Mutations in a minibinder against a TetR_N domain-containing protein

The target was a TetR_N domain-containing protein from Acidipropionibacterium acidipropionici. Its site was mostly helical, with aromatic and aliphatic side chains interspersed with charged ones.

Target sequence: MATRTRQIRRTRERVVTALAGLLVDIPYESITLAQIADAAGVARPSIYRLFSGKDDILAAYFAAIFTKFEADVAARQTAGLSAEEAEEWTYQALFRAMAAHRDELLNFARRETRALLIDGVWRYQERLISYASESDVVGGGDDEGRVLMPLLSQDARIVYQSAGGAAVVTEWILQGMRIPPDEMASILMSAQQAFRSQAAYLPEVLAEHLRRERQGSGSGEP

The starting binder had 63 residues in two helices: RRRRDRRRFRRRRRLLRRLFRVSDRIVDEMVRDDDGDGGDAAALIFVAYLVDFFLVQSYRFYF

Here is the predicted structure of the unmutated complex.
Amino acid sequence: MATRTRQIRRTRERVVTALAGLLVDIPYESITLAQIADAAGVARPSIYRLFSGKDDILAAYFAAIFTKFEADVAARQTAGLSAEEAEEWTYQALFRAMAAHRDELLNFARRETRALLIDGVWRYQERLISYASESDVVGGGDDEGRVLMPLLSQDARIVYQSAGGAAVVTEWILQGMRIPPDEMASILMSAQQAFRSQAAYLPEVLAEHLRRERQGSGSGEP
Amino acid sequence: RRRRDRRRFRRRRRLLRRLFRVSDRIVDEMVRDDDGDGGDAAALIFVAYLVDFFLVQSYRFYF
């Protein structure tokens, strides 16, 4: 039982590693499942049992990248960093992780990736708002979370910083990662900090919005 | 003030745990909802991971 579970994990890892290896030299659109199976040393039916398709394998590859650098950030944060030092380290870890996968990401990213950035932001945010209020997904009937998560997800400051951060990383990749990762981290952190400094004038607007929402929700039921 | 800060800290931790559960589901569903091996689905998945990362970081600084 444990041996079979370990074999499945190892097979998944071989398939993900095979895709990553092909991505070093081959544009993502040109990679086939047959090529992945050959490079991984597995039969093609084994891939279909583990993954719904090429994009599912790529999603596992991206998950591994993000998991790795987030673990590195978490390990460092126990070193007693200030909030500002932790933010700088977090951005450095992100850009360094992307740079460590430079060839793969350059063969993945295309001009059309720019066009899909806003759609991706919108799709993510729509699901976040919907799922943040569901009891099954977010841990049940926590009334505070059910009310606050949708409102916070729509906060203009959070939308701006999350979409802006994603756009900066995406464009840096599309331009060939010419600026060193630590310089990119400093640039983005400075931009985000400058925004937060000016957006301090928005809390009153948010507070007024929250007051209106509470008044509206108190009036509605027959 | 120290009591207000502790309450804000506990609220943020609860909201962040909730966000992490939701984010895993969002990415999974965006992957499953696409019907092709084309670059469009892959790009949306990559953007989803980036948006998720920056959204979580923004929460940490505001709440």
């Amino acid at each position: 039982m444990a041996t079979r579970t370990r074999q499945i994990r190892r097979t998944r890892e071989r398939v993900v590693t095979a895709l990553a290896g092909l991505l070093v030299d081959i544009p993502y659109e040109s990679i086939t499942l047959a090529q992945i199976a050959d490079a991984a040393g597995v039969a093609r039916p084994s891939i279909y049992r583990l993954f719904s398709g090429k994009d599912d394998i790529l999603a596992a590859y991206f998950a591994a990248i993000f998991t790795k650098f987030e673990a590195d950030v978490a390990a460092r944060q126990t070193a007693g960093l200030s909030a500002e030092e932790a933010e700088e380290w977090t951005y450095q870890a992100l850009f360094r992780a992307m740079a460590a996968h430079r060839d793969e990401l350059l063969n993945f990213a295309r001009r059309e990736t720019r066009a899909l950035l806003i759609d991706g932001v919108w799709r993510y945010q729509e699901r976040l708002i919907s799922y943040a209020s569901e009891s099954d997904v977010v841990g049940g009937g926590d009334d505070e979370g059910r009310v606050l998560m949708p409102l916070l997800s729509q906060d203009a400051r959070i939308v701006y910083q999350s979409a802006g951060g994603a756009a900066v990383v995406t464009e840096w990749i599309l331009q060939g990662m010419r600026i060193p990762p630590d310089e990119m981290a400093s640039i983005l952190m400075s931009a985000q900090q400058a925004f937060r400094s000016q957006a301090a004038y928005l809390p009153e607007v948010l507070a007024e919005h929250l007051r209106r929402e509470r008044q509206g929700s108190g009036s509605g039921e027959p | 003030r120290r009591r207000r800060d502790r309450r804000r800290f506990r609220r943020r931790r609860r909201l962040l745990r909730r966000l992490f559960r939701v984010s895993d589901r969002i990415v999974d569903e965006m992957v499953r909802d696409d019907d092709g091996d084309g670059g469009d689905a892959a790009a949306l998945i990559f953007v989803a991971y980036l948006v998720d990362f920056f959204l979580v970081q923004s929460y940490r600084f505001y709440f």

All structures, and the outcomes judged from their interfaces, were computed rather than measured. Each candidate carried binder mutations made on the baseline, the best design up to that point.

Candidate 1 combined R1M and R60Y, replacing arginines without steady target contacts. Predicted binding became stronger, and both mutations entered the baseline. Met1 grazed target Gln77 and Leu81, while Tyr60 found no partner. The binder shifted, bringing its Phe20 onto target Phe66 and its Arg17 to target Glu70. This repositioning may explain the gain, which could not be assigned to either mutation.

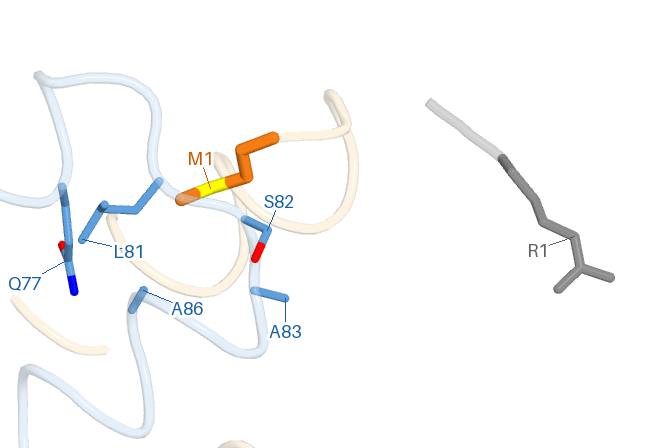
R1M near target Gln77 and Leu81, with the old binder laid onto the new pose (old side chain gray, new orange, target residues blue). These views use one predicted model apiece and draw its polar contacts as dashes; the discussion ignores those that don't recur across predictions.

Candidate 2 introduced E29F in the first helix, where glutamate had brushed target Arg127 and Tyr131. The computed verdict was impaired binding. Phe29 lay against Arg127, but binder Ile26 lost its packing on target Tyr131. The ring may have disturbed its neighbors while removing a charge suited to the arginine.

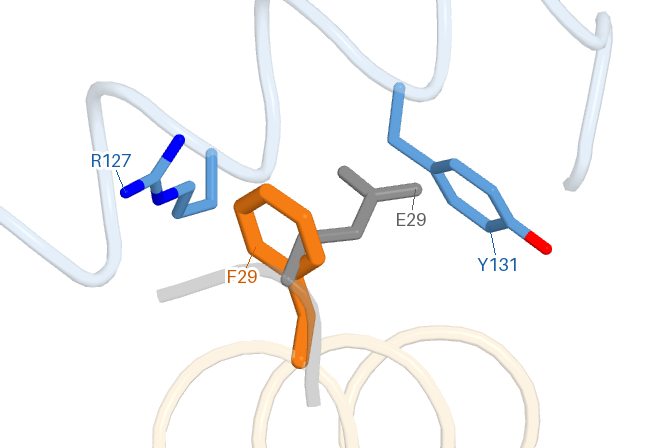
E29F beside target Arg127 and Tyr131.

Candidate 3 carried V56Y, at a second-helix position with no lasting target contact. Predicted affinity worsened. Tyrosine made no steady contact either, and the changes elsewhere offered no clear explanation.

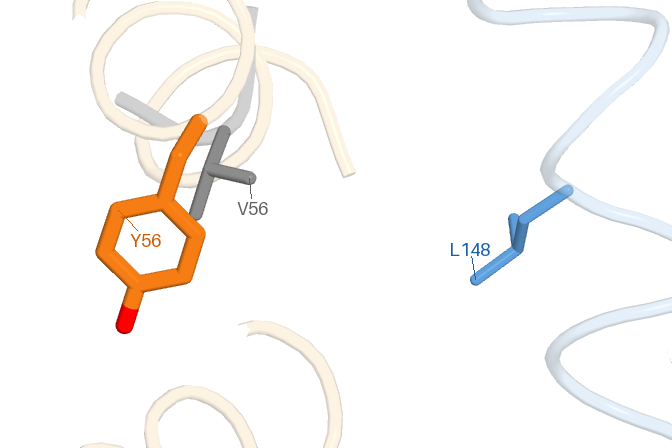
V56Y with target Leu148.

Candidate 4, E29D, shortened the glutamate lying loosely by target Arg127 and Tyr131. The binder's modelled hold loosened. Asp29 only grazed Arg127, and binder Phe20 left target Phe66. Since both aspartate and phenylalanine fell short, the position probably favored glutamate's combination of reach and charge.

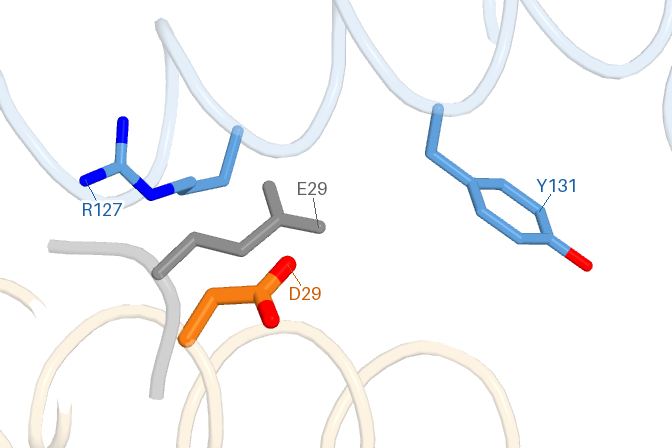
E29D beside target Arg127 and Tyr131.

Candidate 5 paired I26E with V27R. Ile26 had rested on target Tyr124, Leu128 and Tyr131, and Val27 had skimmed Tyr124. Binding was predicted to weaken. In a shifted pose, Glu26 formed a salt bridge with target Arg127, while Arg27 met target Ala59 and approached the like-charged target Arg12. Lost hydrophobic packing and charge repulsion could each have outweighed the new bridge.

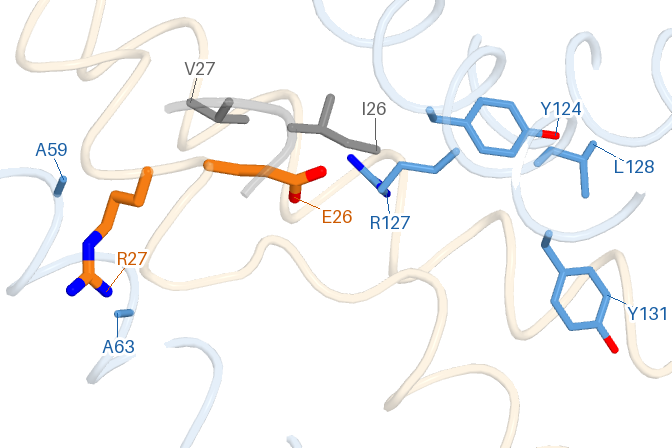
I26E and V27R with target Ala59, Tyr124, Arg127, Leu128 and Tyr131.

Candidate 6 placed G36M in the loop between the helices, where glycine had no stable target contact. The prediction was improved binding, and the mutation was carried forward. Met36 lightly touched target Leu116 and Arg123, and binder Leu44 settled against the same leucine. Better coverage of this nonpolar side chain was a plausible cause.

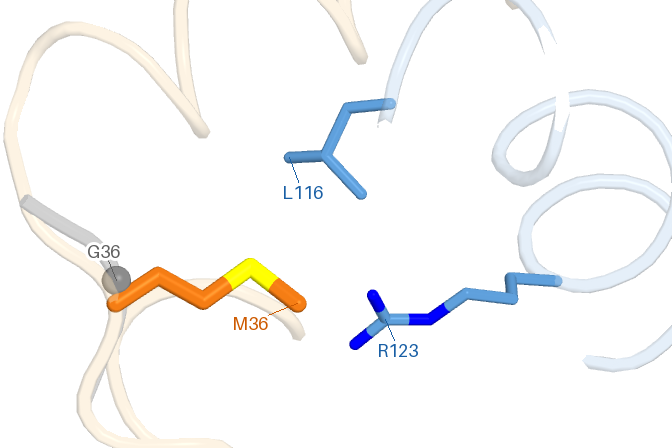
G36M near target Leu116 and Arg123.

Candidate 7 combined R13V and G39E. Arg13 had lain against target Glu70, and Gly39 had marginal contact with target Tyr28, Asp55 and Thr113. Computed affinity improved, and both mutations joined the baseline. Val13 contacted target Glu70 and Ala74. Glu39 packed against target Tyr28 and Phe108 and made a backbone hydrogen bond to Asp55, despite their like charges. Binder Met1 also settled onto target Leu81 and Ser82, with a main-chain hydrogen bond to Leu81. Added packing probably helped, although neither mutation was tested alone.

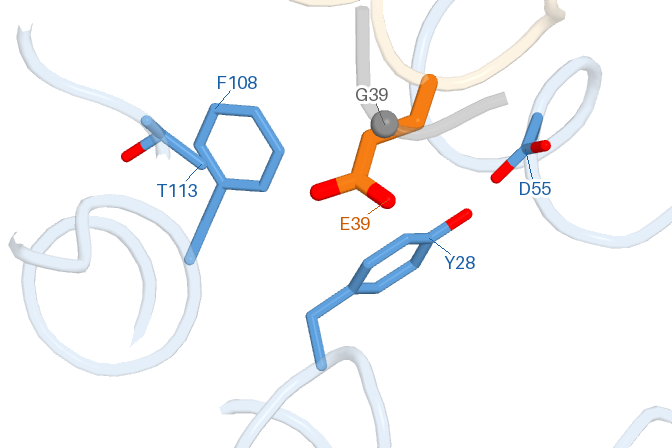
G39E among target Tyr28, Asp55, Phe108 and Thr113.

Candidate 8 carried F46Y and Y62L. Phe46 had sat among target Phe62, Phe66, Met98, Leu105 and Ile173, while Tyr62 had contacted target Arg157 and Arg196 and hydrogen-bonded to Gln161. The predicted hold loosened greatly, and the binder could not be placed reliably. Burying a hydroxyl in a nonpolar pocket is costly and may have been responsible, but the loss of Tyr62 could also have contributed.

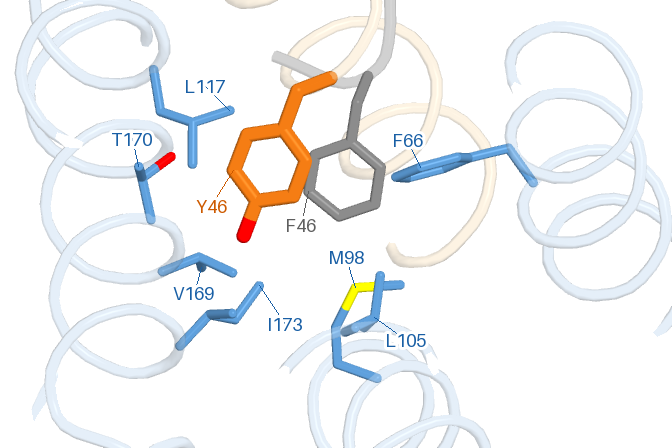
F46Y, laid onto the earlier design's pose, with target Phe66, Met98, Leu105 and Ile173.

Candidate 9 joined D34N with F53Y. Asp34 had formed a salt bridge with target Arg123, and Phe53 had nestled against target Phe69, Thr90 and Leu94. Expected binding became far weaker, with no trustworthy bound arrangement. The lost charge pair, a hydroxyl in largely nonpolar surroundings, or both might account for this.

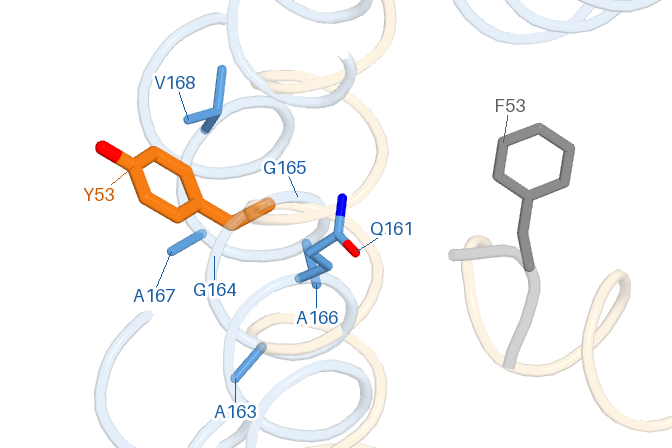
F53Y, laid onto the earlier design's pose, with target Gln161 and Ala163 through Val168.

Candidate 10 introduced L55F, where leucine had contacted target Ile158. The computed verdict was essentially no change in binding, so the baseline stood. Phe55 kept that contact and reached target Leu128, but binder Arg18 lost its salt bridge to target Asp142. Gains and losses may have cancelled.

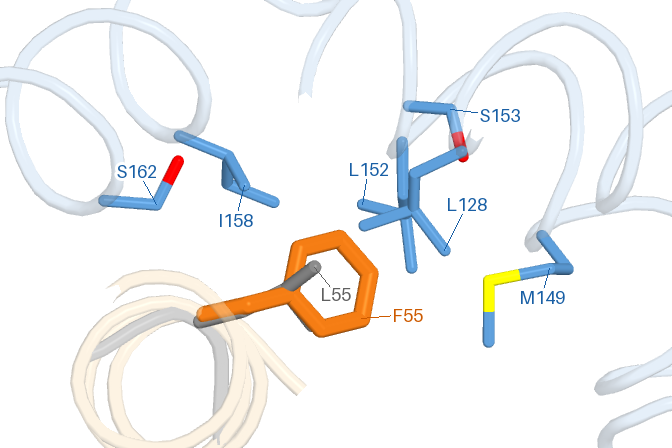
L55F with target Leu128, Ile158 and Ser162.

Candidate 11 combined M1R and A42V. Met1 had engaged target Thr78, Leu81, Ser82 and Ala83, and Ala42 had faced target Leu58, Ala59 and Phe62. Modelled affinity worsened. Arg1 held no steady contact, whereas Val42 added target Asp55 and Phe108. Release of the binder's N-terminus was a likely cause, though crowding by valine could not be excluded.

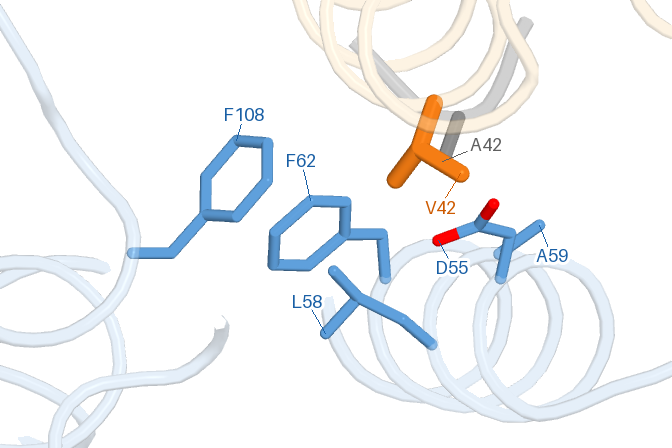
A42V among target Asp55, Leu58, Ala59, Phe62 and Phe108.

Candidate 12 paired R11Y with Y62I. Arg11 had no regular partner, while Tyr62 had met target Arg157, Gln161 and Arg196. The predicted hold was about the same, and neither mutation was kept. Tyr11 stayed unengaged, and Ile62 moved onto target Ile158. This nonpolar contact may have compensated for the tyrosine's packing and hydrogen bond.

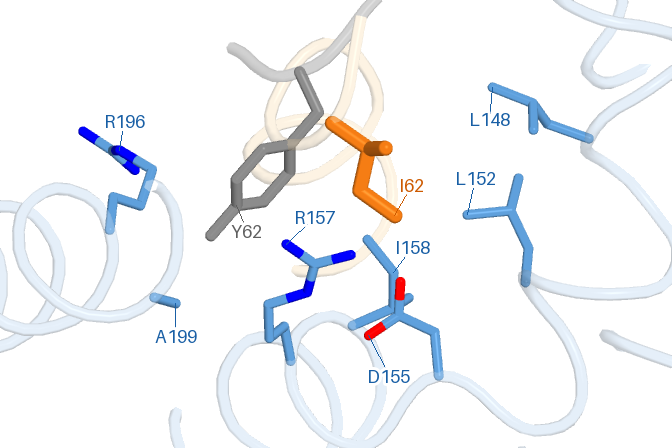
Y62I near target Arg157, Ile158 and Arg196.

Candidate 13 carried F53M and S58L. Phe53 had touched target Phe69, Thr90 and Leu94, and Ser58 had touched target Gln161. The expected effect was weaker binding. Met53 no longer reached Thr90, Leu58 added target Ile158 and Ser162, and binder Met1 lost target Leu81 and Ser82. Methionine may have filled the space less well than a ring, or the bulkier leucine may have displaced the helix.

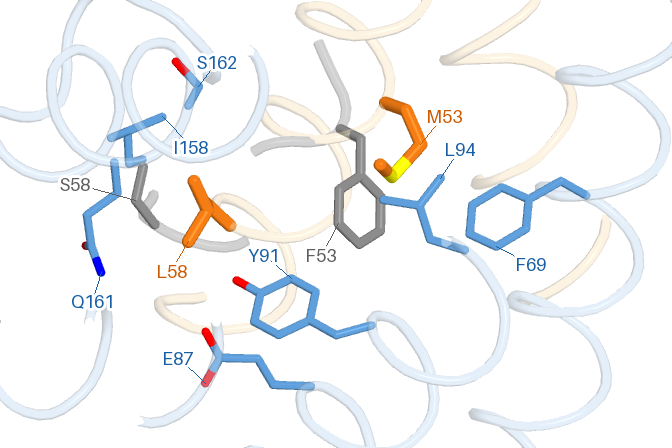
F53M and S58L with target Phe69, Leu94, Ile158, Gln161 and Ser162.

Candidate 14 combined A42I and Y49V. Ala42 had adjoined target Leu58, Ala59 and Phe62, and Tyr49 had covered target Ala63 and Phe66. The prediction was impaired binding. Ile42 added target Phe108, while Val49 retained only Phe66. Both candidates that enlarged binder position 42 fared worse, suggesting limited room, but each carried a second mutation that removed contacts.

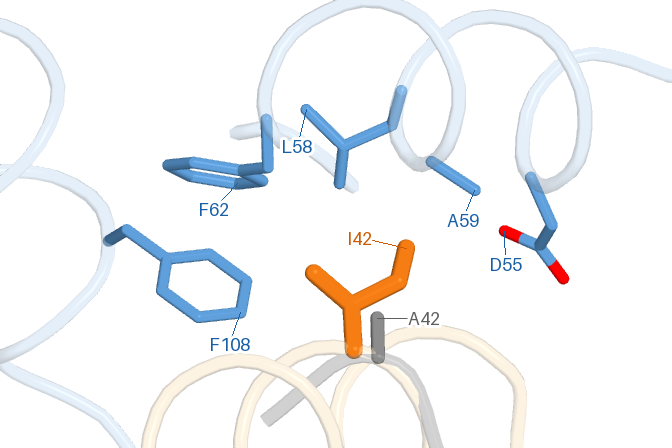
A42I among target Asp55, Leu58, Ala59, Phe62 and Phe108.

Candidate 15 introduced F61P, replacing a ring that had leaned on target Arg196. Predicted affinity was roughly maintained, and the baseline was retained. Pro61 had no persistent target contact. The ring was apparently dispensable, and proline was probably tolerated because the helix ended just beyond it.

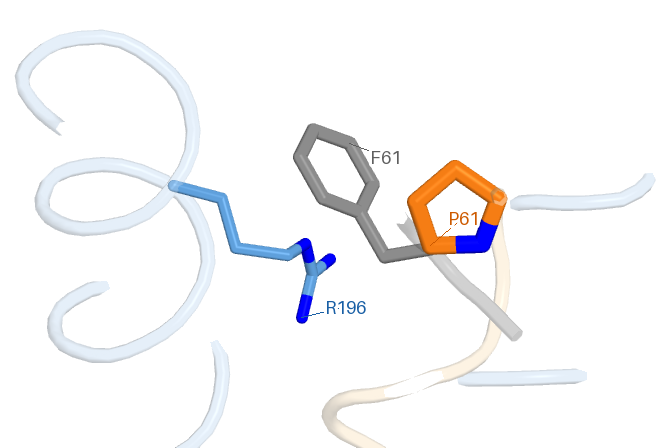
F61P beside target Arg196.

Candidate 16 carried I26F, where isoleucine had fitted among target Tyr124, Arg127, Leu128 and Tyr131. The modelled hold loosened sharply. Phe26 gained a backbone hydrogen bond to Tyr131 but lost Leu128, and the binder's distant Met1 shed contacts around target Leu81 to Ala83. As the glutamate variant also lost Leu128, a branched aliphatic shape seemed to fit best here.

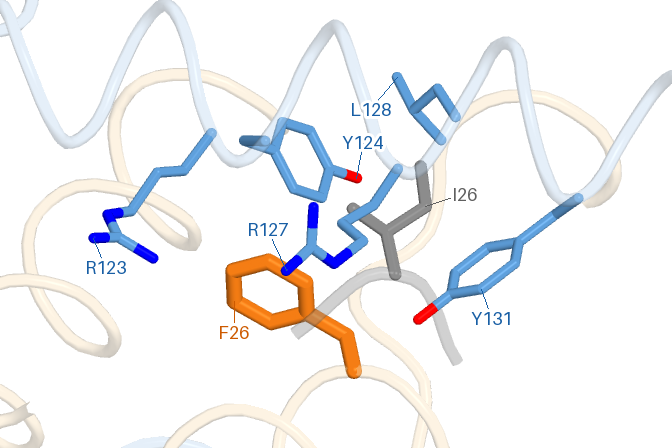
I26F among target Tyr124, Arg127, Leu128 and Tyr131.

The best design was candidate 7, which carried R1M, R13V, G36M, G39E and R60Y. It ranked far above the start, and its interface was predicted with confidence.

Final sequence: MRRRDRRRFRRRVRLLRRLFRVSDRIVDEMVRDDDMDGEDAAALIFVAYLVDFFLVQSYYFYF

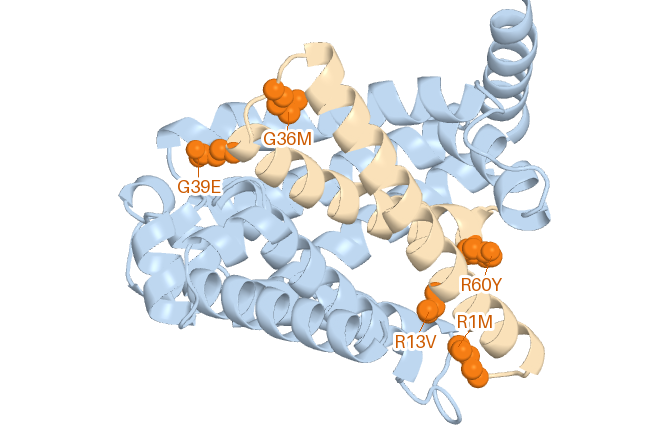
The final complex, with the target pale blue, the binder pale orange and side chains that differ from the start as orange spheres.

Overall, the predictions favored a binder with a hydrophobic face on its second helix. Its Phe46, Leu50, Phe53 and Phe54 occupied a surface that included target Phe62, Phe66, Phe69, Leu94 and Val169, with binder Ala42 and Tyr49 alongside. On the first helix they favored isoleucine at 26, against target Tyr124, Leu128 and Tyr131, and glutamate at 29. Around this core, binder Asp33 and Asp34 paired with target Arg127 and Arg123, and binder Arg17 and Arg18 with acidic target residues. The preferred periphery had methionine at binder positions 1 and 36, and Val13 together with Glu39, while positions 55, 61 and 62 allowed some variation.

The predictions argued against an aromatic residue at binder position 26, phenylalanine or aspartate at 29, and tyrosine at 56. Less certainly, because the mutations came in pairs, they disfavored charges at 1, 26 and 27, added bulk at 42 and 58, loss of the rings at 49 and 53, and especially hydroxyl groups on Phe46 and Phe53.